The starting design is a 63-residue minibinder whose three helices gather around a short helix of its target, a RatA family toxin of a type II toxin-antitoxin system from Pseudomonadota.

Target: MTRIQRSARLPHSAAQMYALVNDIEAYPEFVTWCVGSEVTEAGEHVKQATLHFAKGAIHASLTTRNELIRDRSIVLHLVKGPFRHLSGTWEFQEVDAHSCDVELLMEFKFSNRLFELTLGPIFSQVANGMIATFKSRAKVVYGGG

Starting design: SKEEDKAKEEEFLRRMKKVVKGQYPDYSEEEIEELAREAYRDAVKNKEELEQALEIIKAIFNN

Predicted starting complex, target first:
């Protein structure tokens, strides 16, 4: 079982950062090795989406059903992918009108040793860099803090 | 054939040991061998998966 925990205080509101993280359709524009996304269900408290990743000949897809609490949290549940287990939680804690604390907690285990050795480095690199990726995206979309 | 399957196994193990060594540089040769063989067993559950896995392994180190 691999566990990743990352957090940062960002110079953007909780609502702004939540909106960026929940905009899964935009991920291919800026998420490393993400080459496609599809949203198959969207509602006030739920979003189901598939992300497609590619690096050279390596291709993988991940489908999650996400539980949403607007501007507060996004909880990821595995639907389909090369994992035996995957869960994740984004939390957005407002610090003031112009800043928030963002936290990502992820736990995962690949379905077998082959996937662990072939896909593991890629997924871990993406997951470990996720907050930095959204920090950079927020600068582009909302301007510097 | 059995000869082709053995050749594929040897090629898979050779390449997978490089992958394991790259990810776990402090592992012993024994540990590297064991992980590579575990990955091979996972790959042979489907012959198409073995061939796909070999292509992925070649790509990981830009070779």

Binder Phe12, Ala39 and Ala53 meet target Leu114, while Met16, Val19, Val20 and Gln23 cover target Leu117. Binder Glu38 forms a salt bridge with target Arg113, Asp42 hydrogen-bonds to the nearby backbone, and Ile56 and Ile60 rest on target Ile58 and Thr118. All structures and binding changes here are computed predictions, not observations. Each variant is made from, and compared with, the template: the best design so far.

Q: How does glutamine 23 to lysine, with glutamine 52 to tyrosine and alanine 59 to glycine, stack up against the template?

A: Behind it in predicted binding. Binder Gln23 hydrogen-bonds to the backbone of target Leu117 and packs against Leu117 and Pro121; lysine only grazes this region. Tyr52 gains little contact, and Gly59 loses a light touch on target Ala57. No mutation can be blamed alone.

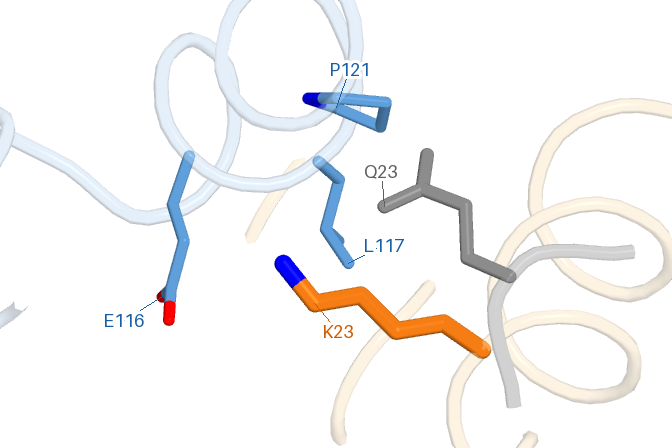
Glutamine 23 to lysine near target Glu116, Leu117 and Pro121, with the old side chain gray, the new orange and target residues blue. The close-ups each come from a single predicted structure, whose polar contacts are dashed; a bond that most other predictions lack is treated as absent in the text.

Q: Is glutamine 23 to lysine with just glutamine 52 to tyrosine an improvement?

A: No, it is a predicted step backward. Unlike the glutamine, binder Tyr52 packs against target Ile58 and His59 and hydrogen-bonds to the His59 backbone. But position 23 again loses its hydrogen bond, and binder Ile60 leaves target Ile58, which may outweigh the gain in this pose.

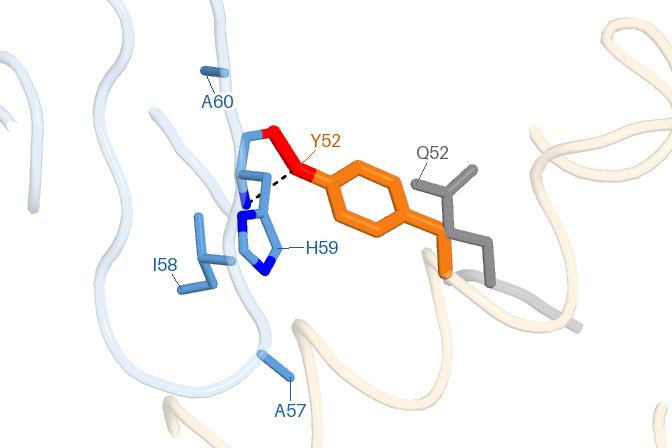
Glutamine 52 to tyrosine beside target Ala57, Ile58, His59 and Ala60.

Q: Will the target be bound less tightly after alanine 39 to tyrosine?

A: Yes, far less tightly, the model predicts. Binder Ala39 sits against target Leu114, and with tyrosine no reliable complex emerges. This template's arrangement may leave no room for a ring.

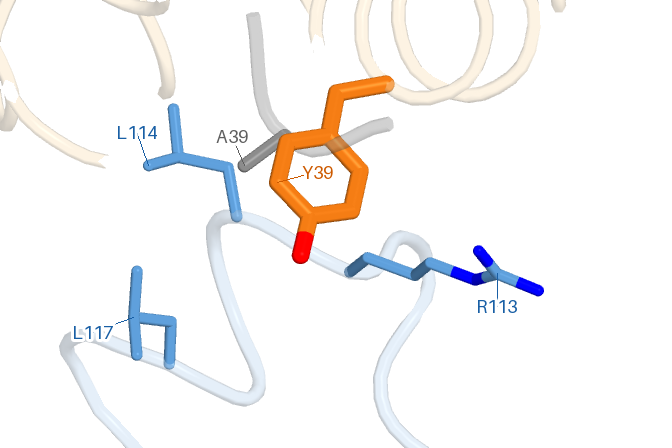
Alanine 39 to tyrosine with target Arg113, Leu114 and Leu117.

Q: True or false: with alanine 43 to valine, the binder no longer matches the template.

A: True, it is expected to bind less well. Binder Ala43 just brushes target Leu114, while the valine variant has no dependable placement, so the cause is unclear.

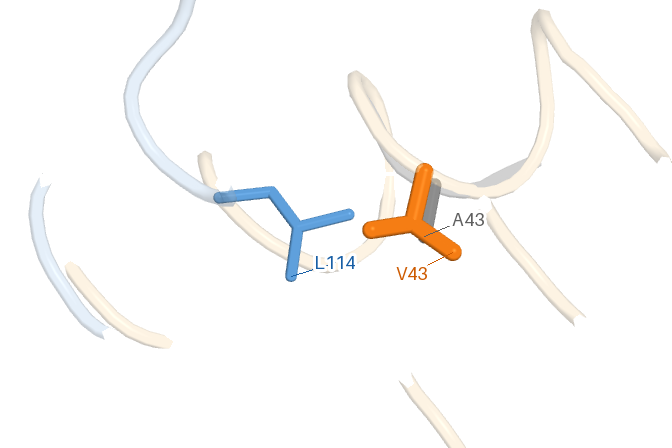
Alanine 43 to valine near target Leu114, overlaid on the template's pose.

Q: Where does tyrosine 24 to leucine, with alanine 39 to leucine and glutamate 55 to arginine, stand?

A: Far behind in predicted binding, with no trustworthy pose. Binder Tyr24 and Glu55 only skim the target, whereas Ala39 presses on target Leu114. Crowding there is plausible, but is not tested alone.

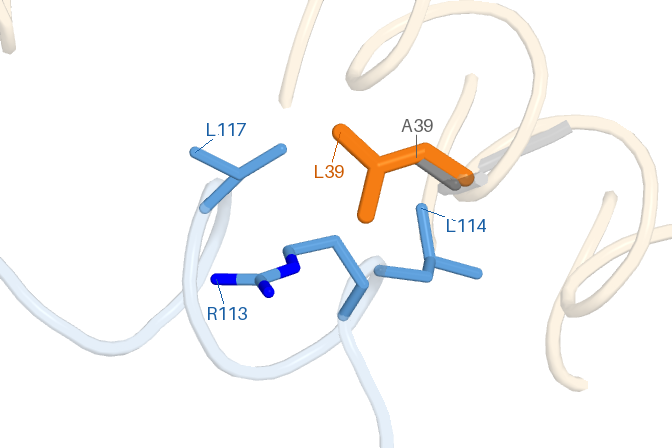
Alanine 39 to leucine near target Arg113, Leu114 and Leu117, overlaid on the template's pose.

Q: Does glutamate 38 to asparagine with alanine 53 to isoleucine improve binding?

A: No, the prediction is a large step backward, and the placement is uncertain. Neutral asparagine cannot keep the salt bridge to target Arg113, and isoleucine adds bulk where alanine meets target Leu114. Either could be responsible.

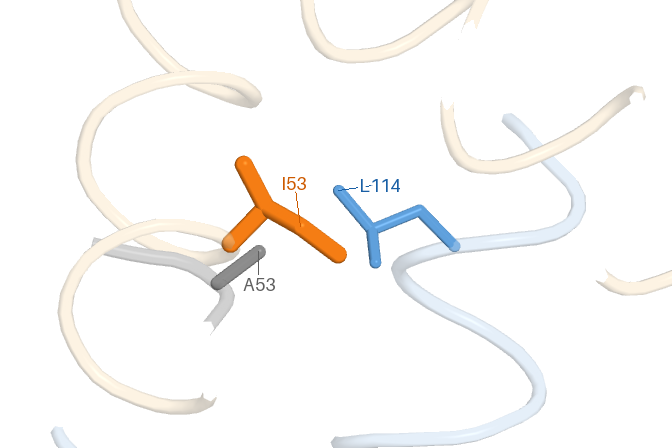
Alanine 53 to isoleucine near target Leu114, overlaid on the template's pose.

Q: Will binding weaken after glutamine 52 to tyrosine and isoleucine 57 to leucine?

A: No, it is predicted to tighten, and this pair becomes the template. Binder Tyr52 hydrogen-bonds to the backbone of target His59, on a strand glutamine does not engage. Leu57 gives up isoleucine's faint contact with target Thr118, and binder Ile60 loses its packing. The new bond may help, but it also appeared in a losing variant, so credit belongs to the pair.

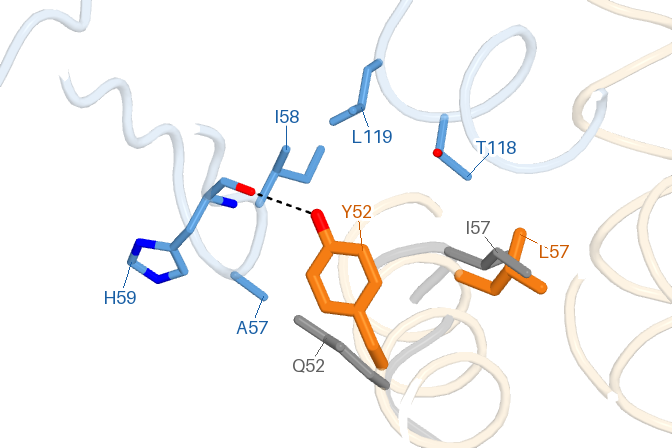
Glutamine 52 to tyrosine and isoleucine 57 to leucine, with target Ala57, Ile58, His59, Thr118 and Leu119.

Q: True or false: with lysine 8 to isoleucine, glutamine 23 to lysine and valine 44 to alanine, the binder falls behind.

A: False; modelled binding is better, and all three are carried forward. Binder positions 8 and 44 make no lasting target contact before or after. Lys23 trades glutamine's hydrogen bond for packing on target Leu117. The pose shifts: binder Met16 moves from target Leu117 to Leu114, Tyr24 gains packing, and Phe12 and Val20 lose theirs. The gain may reflect this reseating more than any one side chain.

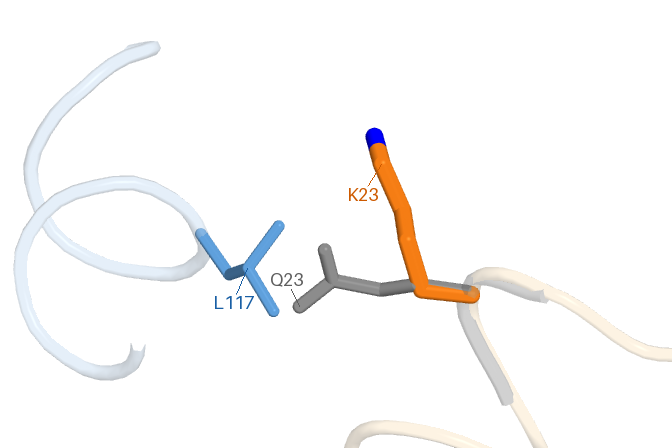
Glutamine 23 to lysine beside target Leu117, with the old binder overlaid on the new pose.

Q: How does glutamate 38 to arginine, with glutamate 49 to lysine and isoleucine 56 to valine, compare?

A: It is computed to fall far behind, with no convincing pose. Binder Arg38 puts a like charge where glutamate pairs with target Arg113. Lysine cannot accept the hydrogen bonds Glu49 can take from target Ser111 and Asn112. Valine shortens a side chain touching target Leu114, Phe115, Thr118 and Leu119. Any of these could hurt.

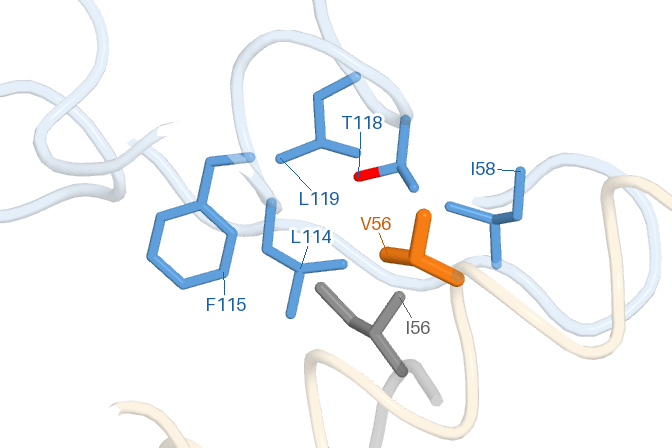
Isoleucine 56 to valine among target Ile58, Leu114, Phe115, Thr118 and Leu119.

Q: Is alanine 39 to tyrosine an improvement on the present template?

A: Yes, a predicted improvement, and it joins the template. Alanine now only grazes the target, whereas tyrosine packs against target Arg113, Leu114 and Leu117. Binder Phe12 regains target Leu114 and Asp42 bonds to the Arg113 backbone, though Glu49 loses its bond to Asn112. The shifted pose seems to offer room that the starting one lacked.

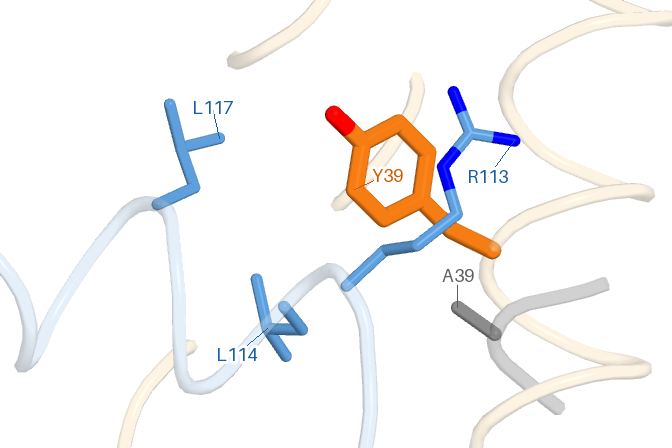
Alanine 39 to tyrosine against target Arg113, Leu114 and Leu117.

Q: Will the target be held less tightly after alanine 7 to lysine?

A: No, about equally tightly by prediction, so the template stays. Neither side chain makes steady contact with the target.

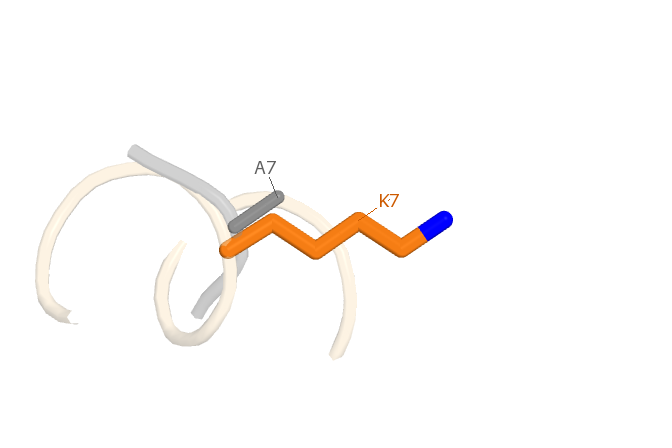
Alanine 7 to lysine, with no target residue close enough to draw.

Q: True or false: glutamate 49 to tryptophan costs binding.

A: True, and the predicted loss is large. Tryptophan keeps the packing on target Phe115 and adds Gly81 and Pro82, but loses the hydrogen bond to Ser111. A polar partner apparently matters more here than extra surface.

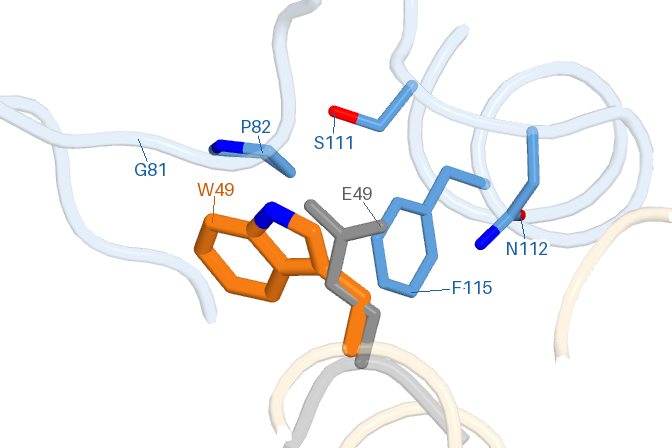
Glutamate 49 to tryptophan near target Gly81, Pro82, Ser111, Asn112 and Phe115.

Q: How does glutamate 51 to lysine stack up?

A: Roughly level in predicted binding, and it is not kept. Binder position 51 stays clear of the target, which probably explains why reversing its charge matters little.

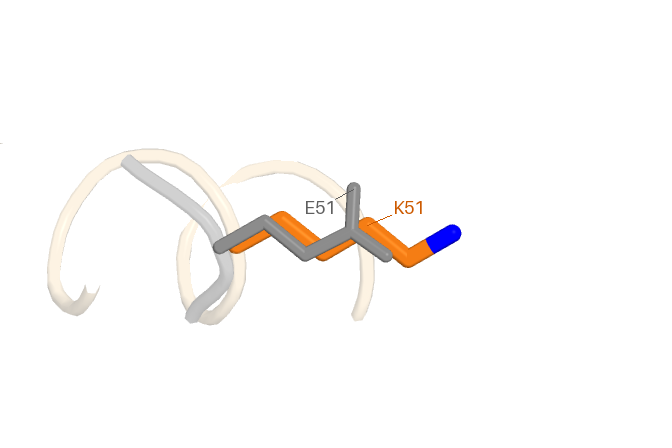
Glutamate 51 to lysine, with no target residue near enough to show.

Q: Is alanine 43 to threonine an improvement?

A: No, it is modelled as on par, and alanine stays. Threonine turns a light touch on target Asn112 into packing, but binder Tyr39 loses target Leu117, perhaps cancelling the gain.

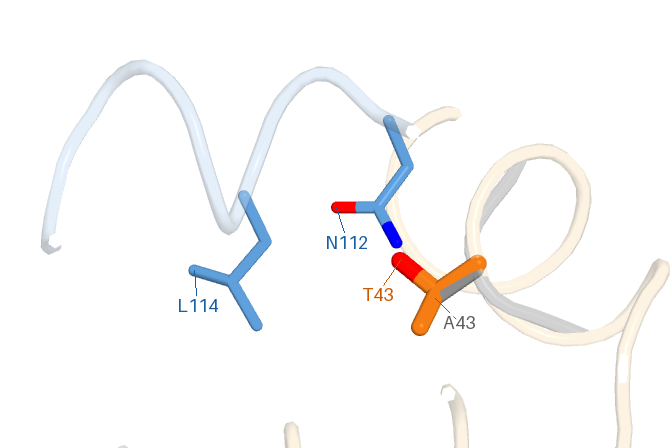
Alanine 43 to threonine beside target Asn112 and Leu114.

Q: Will binding loosen after alanine 43 to tyrosine?

A: Yes, greatly, according to the model, which finds no reliable pose. The space beside target Asn112 seems to tolerate alanine or threonine but not a ring.

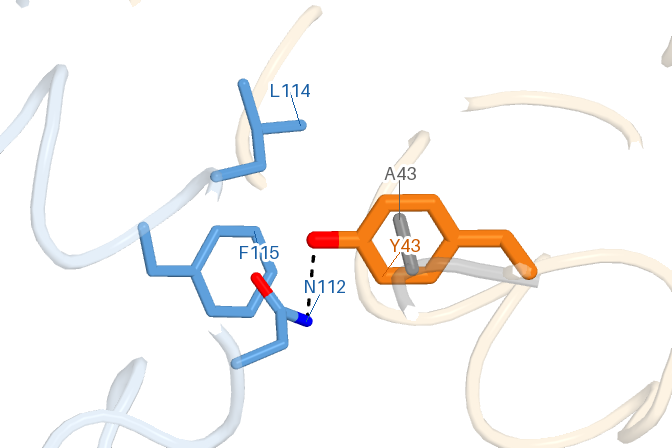
Alanine 43 to tyrosine near target Asn112, Leu114 and Phe115.

Q: True or false: with alanine 59 to leucine, the binder no longer binds as well.

A: True, predicted binding is far weaker. Both side chains pack against target Ala57, so the contacts do not explain the loss.

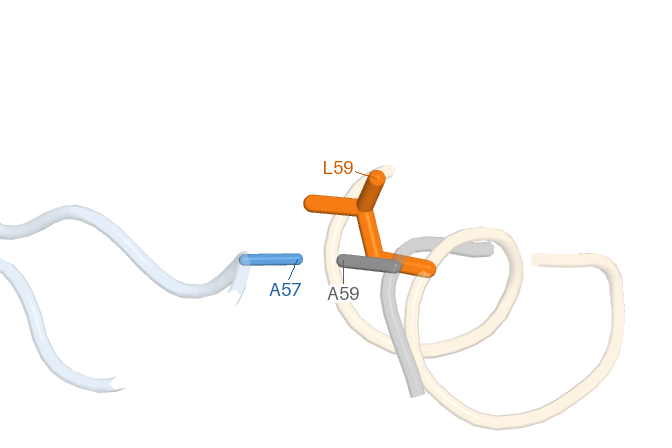
Alanine 59 to leucine beside target Ala57.

The best design overall carries Ile8, Lys23, Tyr39, Ala44, Tyr52 and Leu57. It is predicted to bind far better than the start, with a confidently modelled interface.

Final design: SKEEDKAIEEEFLRRMKKVVKGKYPDYSEEEIEELAREYYRDAAKNKEELEYALEILKAIFNN

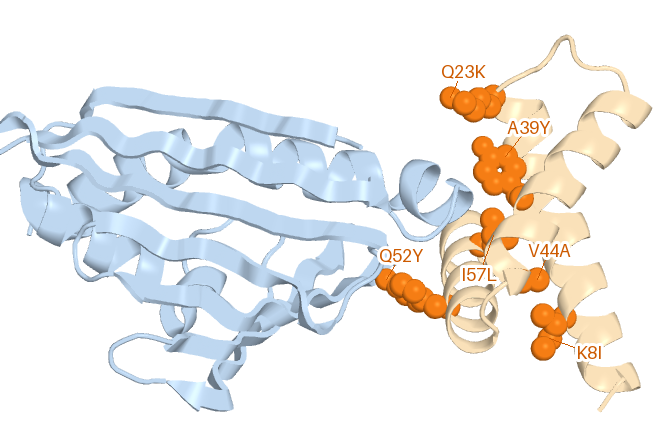
The final complex, with the target pale blue, the binder pale orange and side chains that differ from the start as orange spheres.

The predictions favor a nonpolar cradle for the target's short helix. Binder Phe12, Met16, Tyr39 and Leu57 surround target Leu114, Tyr39 and Lys23 cover Leu117, and Tyr52 and Ile56 cover Phe115 and Leu119. Polar anchors flank this core: binder Glu38 and Asp42 at target Arg113, Glu49 at Ser111, and Tyr52 at the His59 backbone.

They favor keeping those acidic residues, and disfavor tryptophan at binder position 49, valine or tyrosine at 43, and leucine at 59, where alanine does better. An aromatic ring at 39 is favored only in the later design, whose pose appears to make room for it.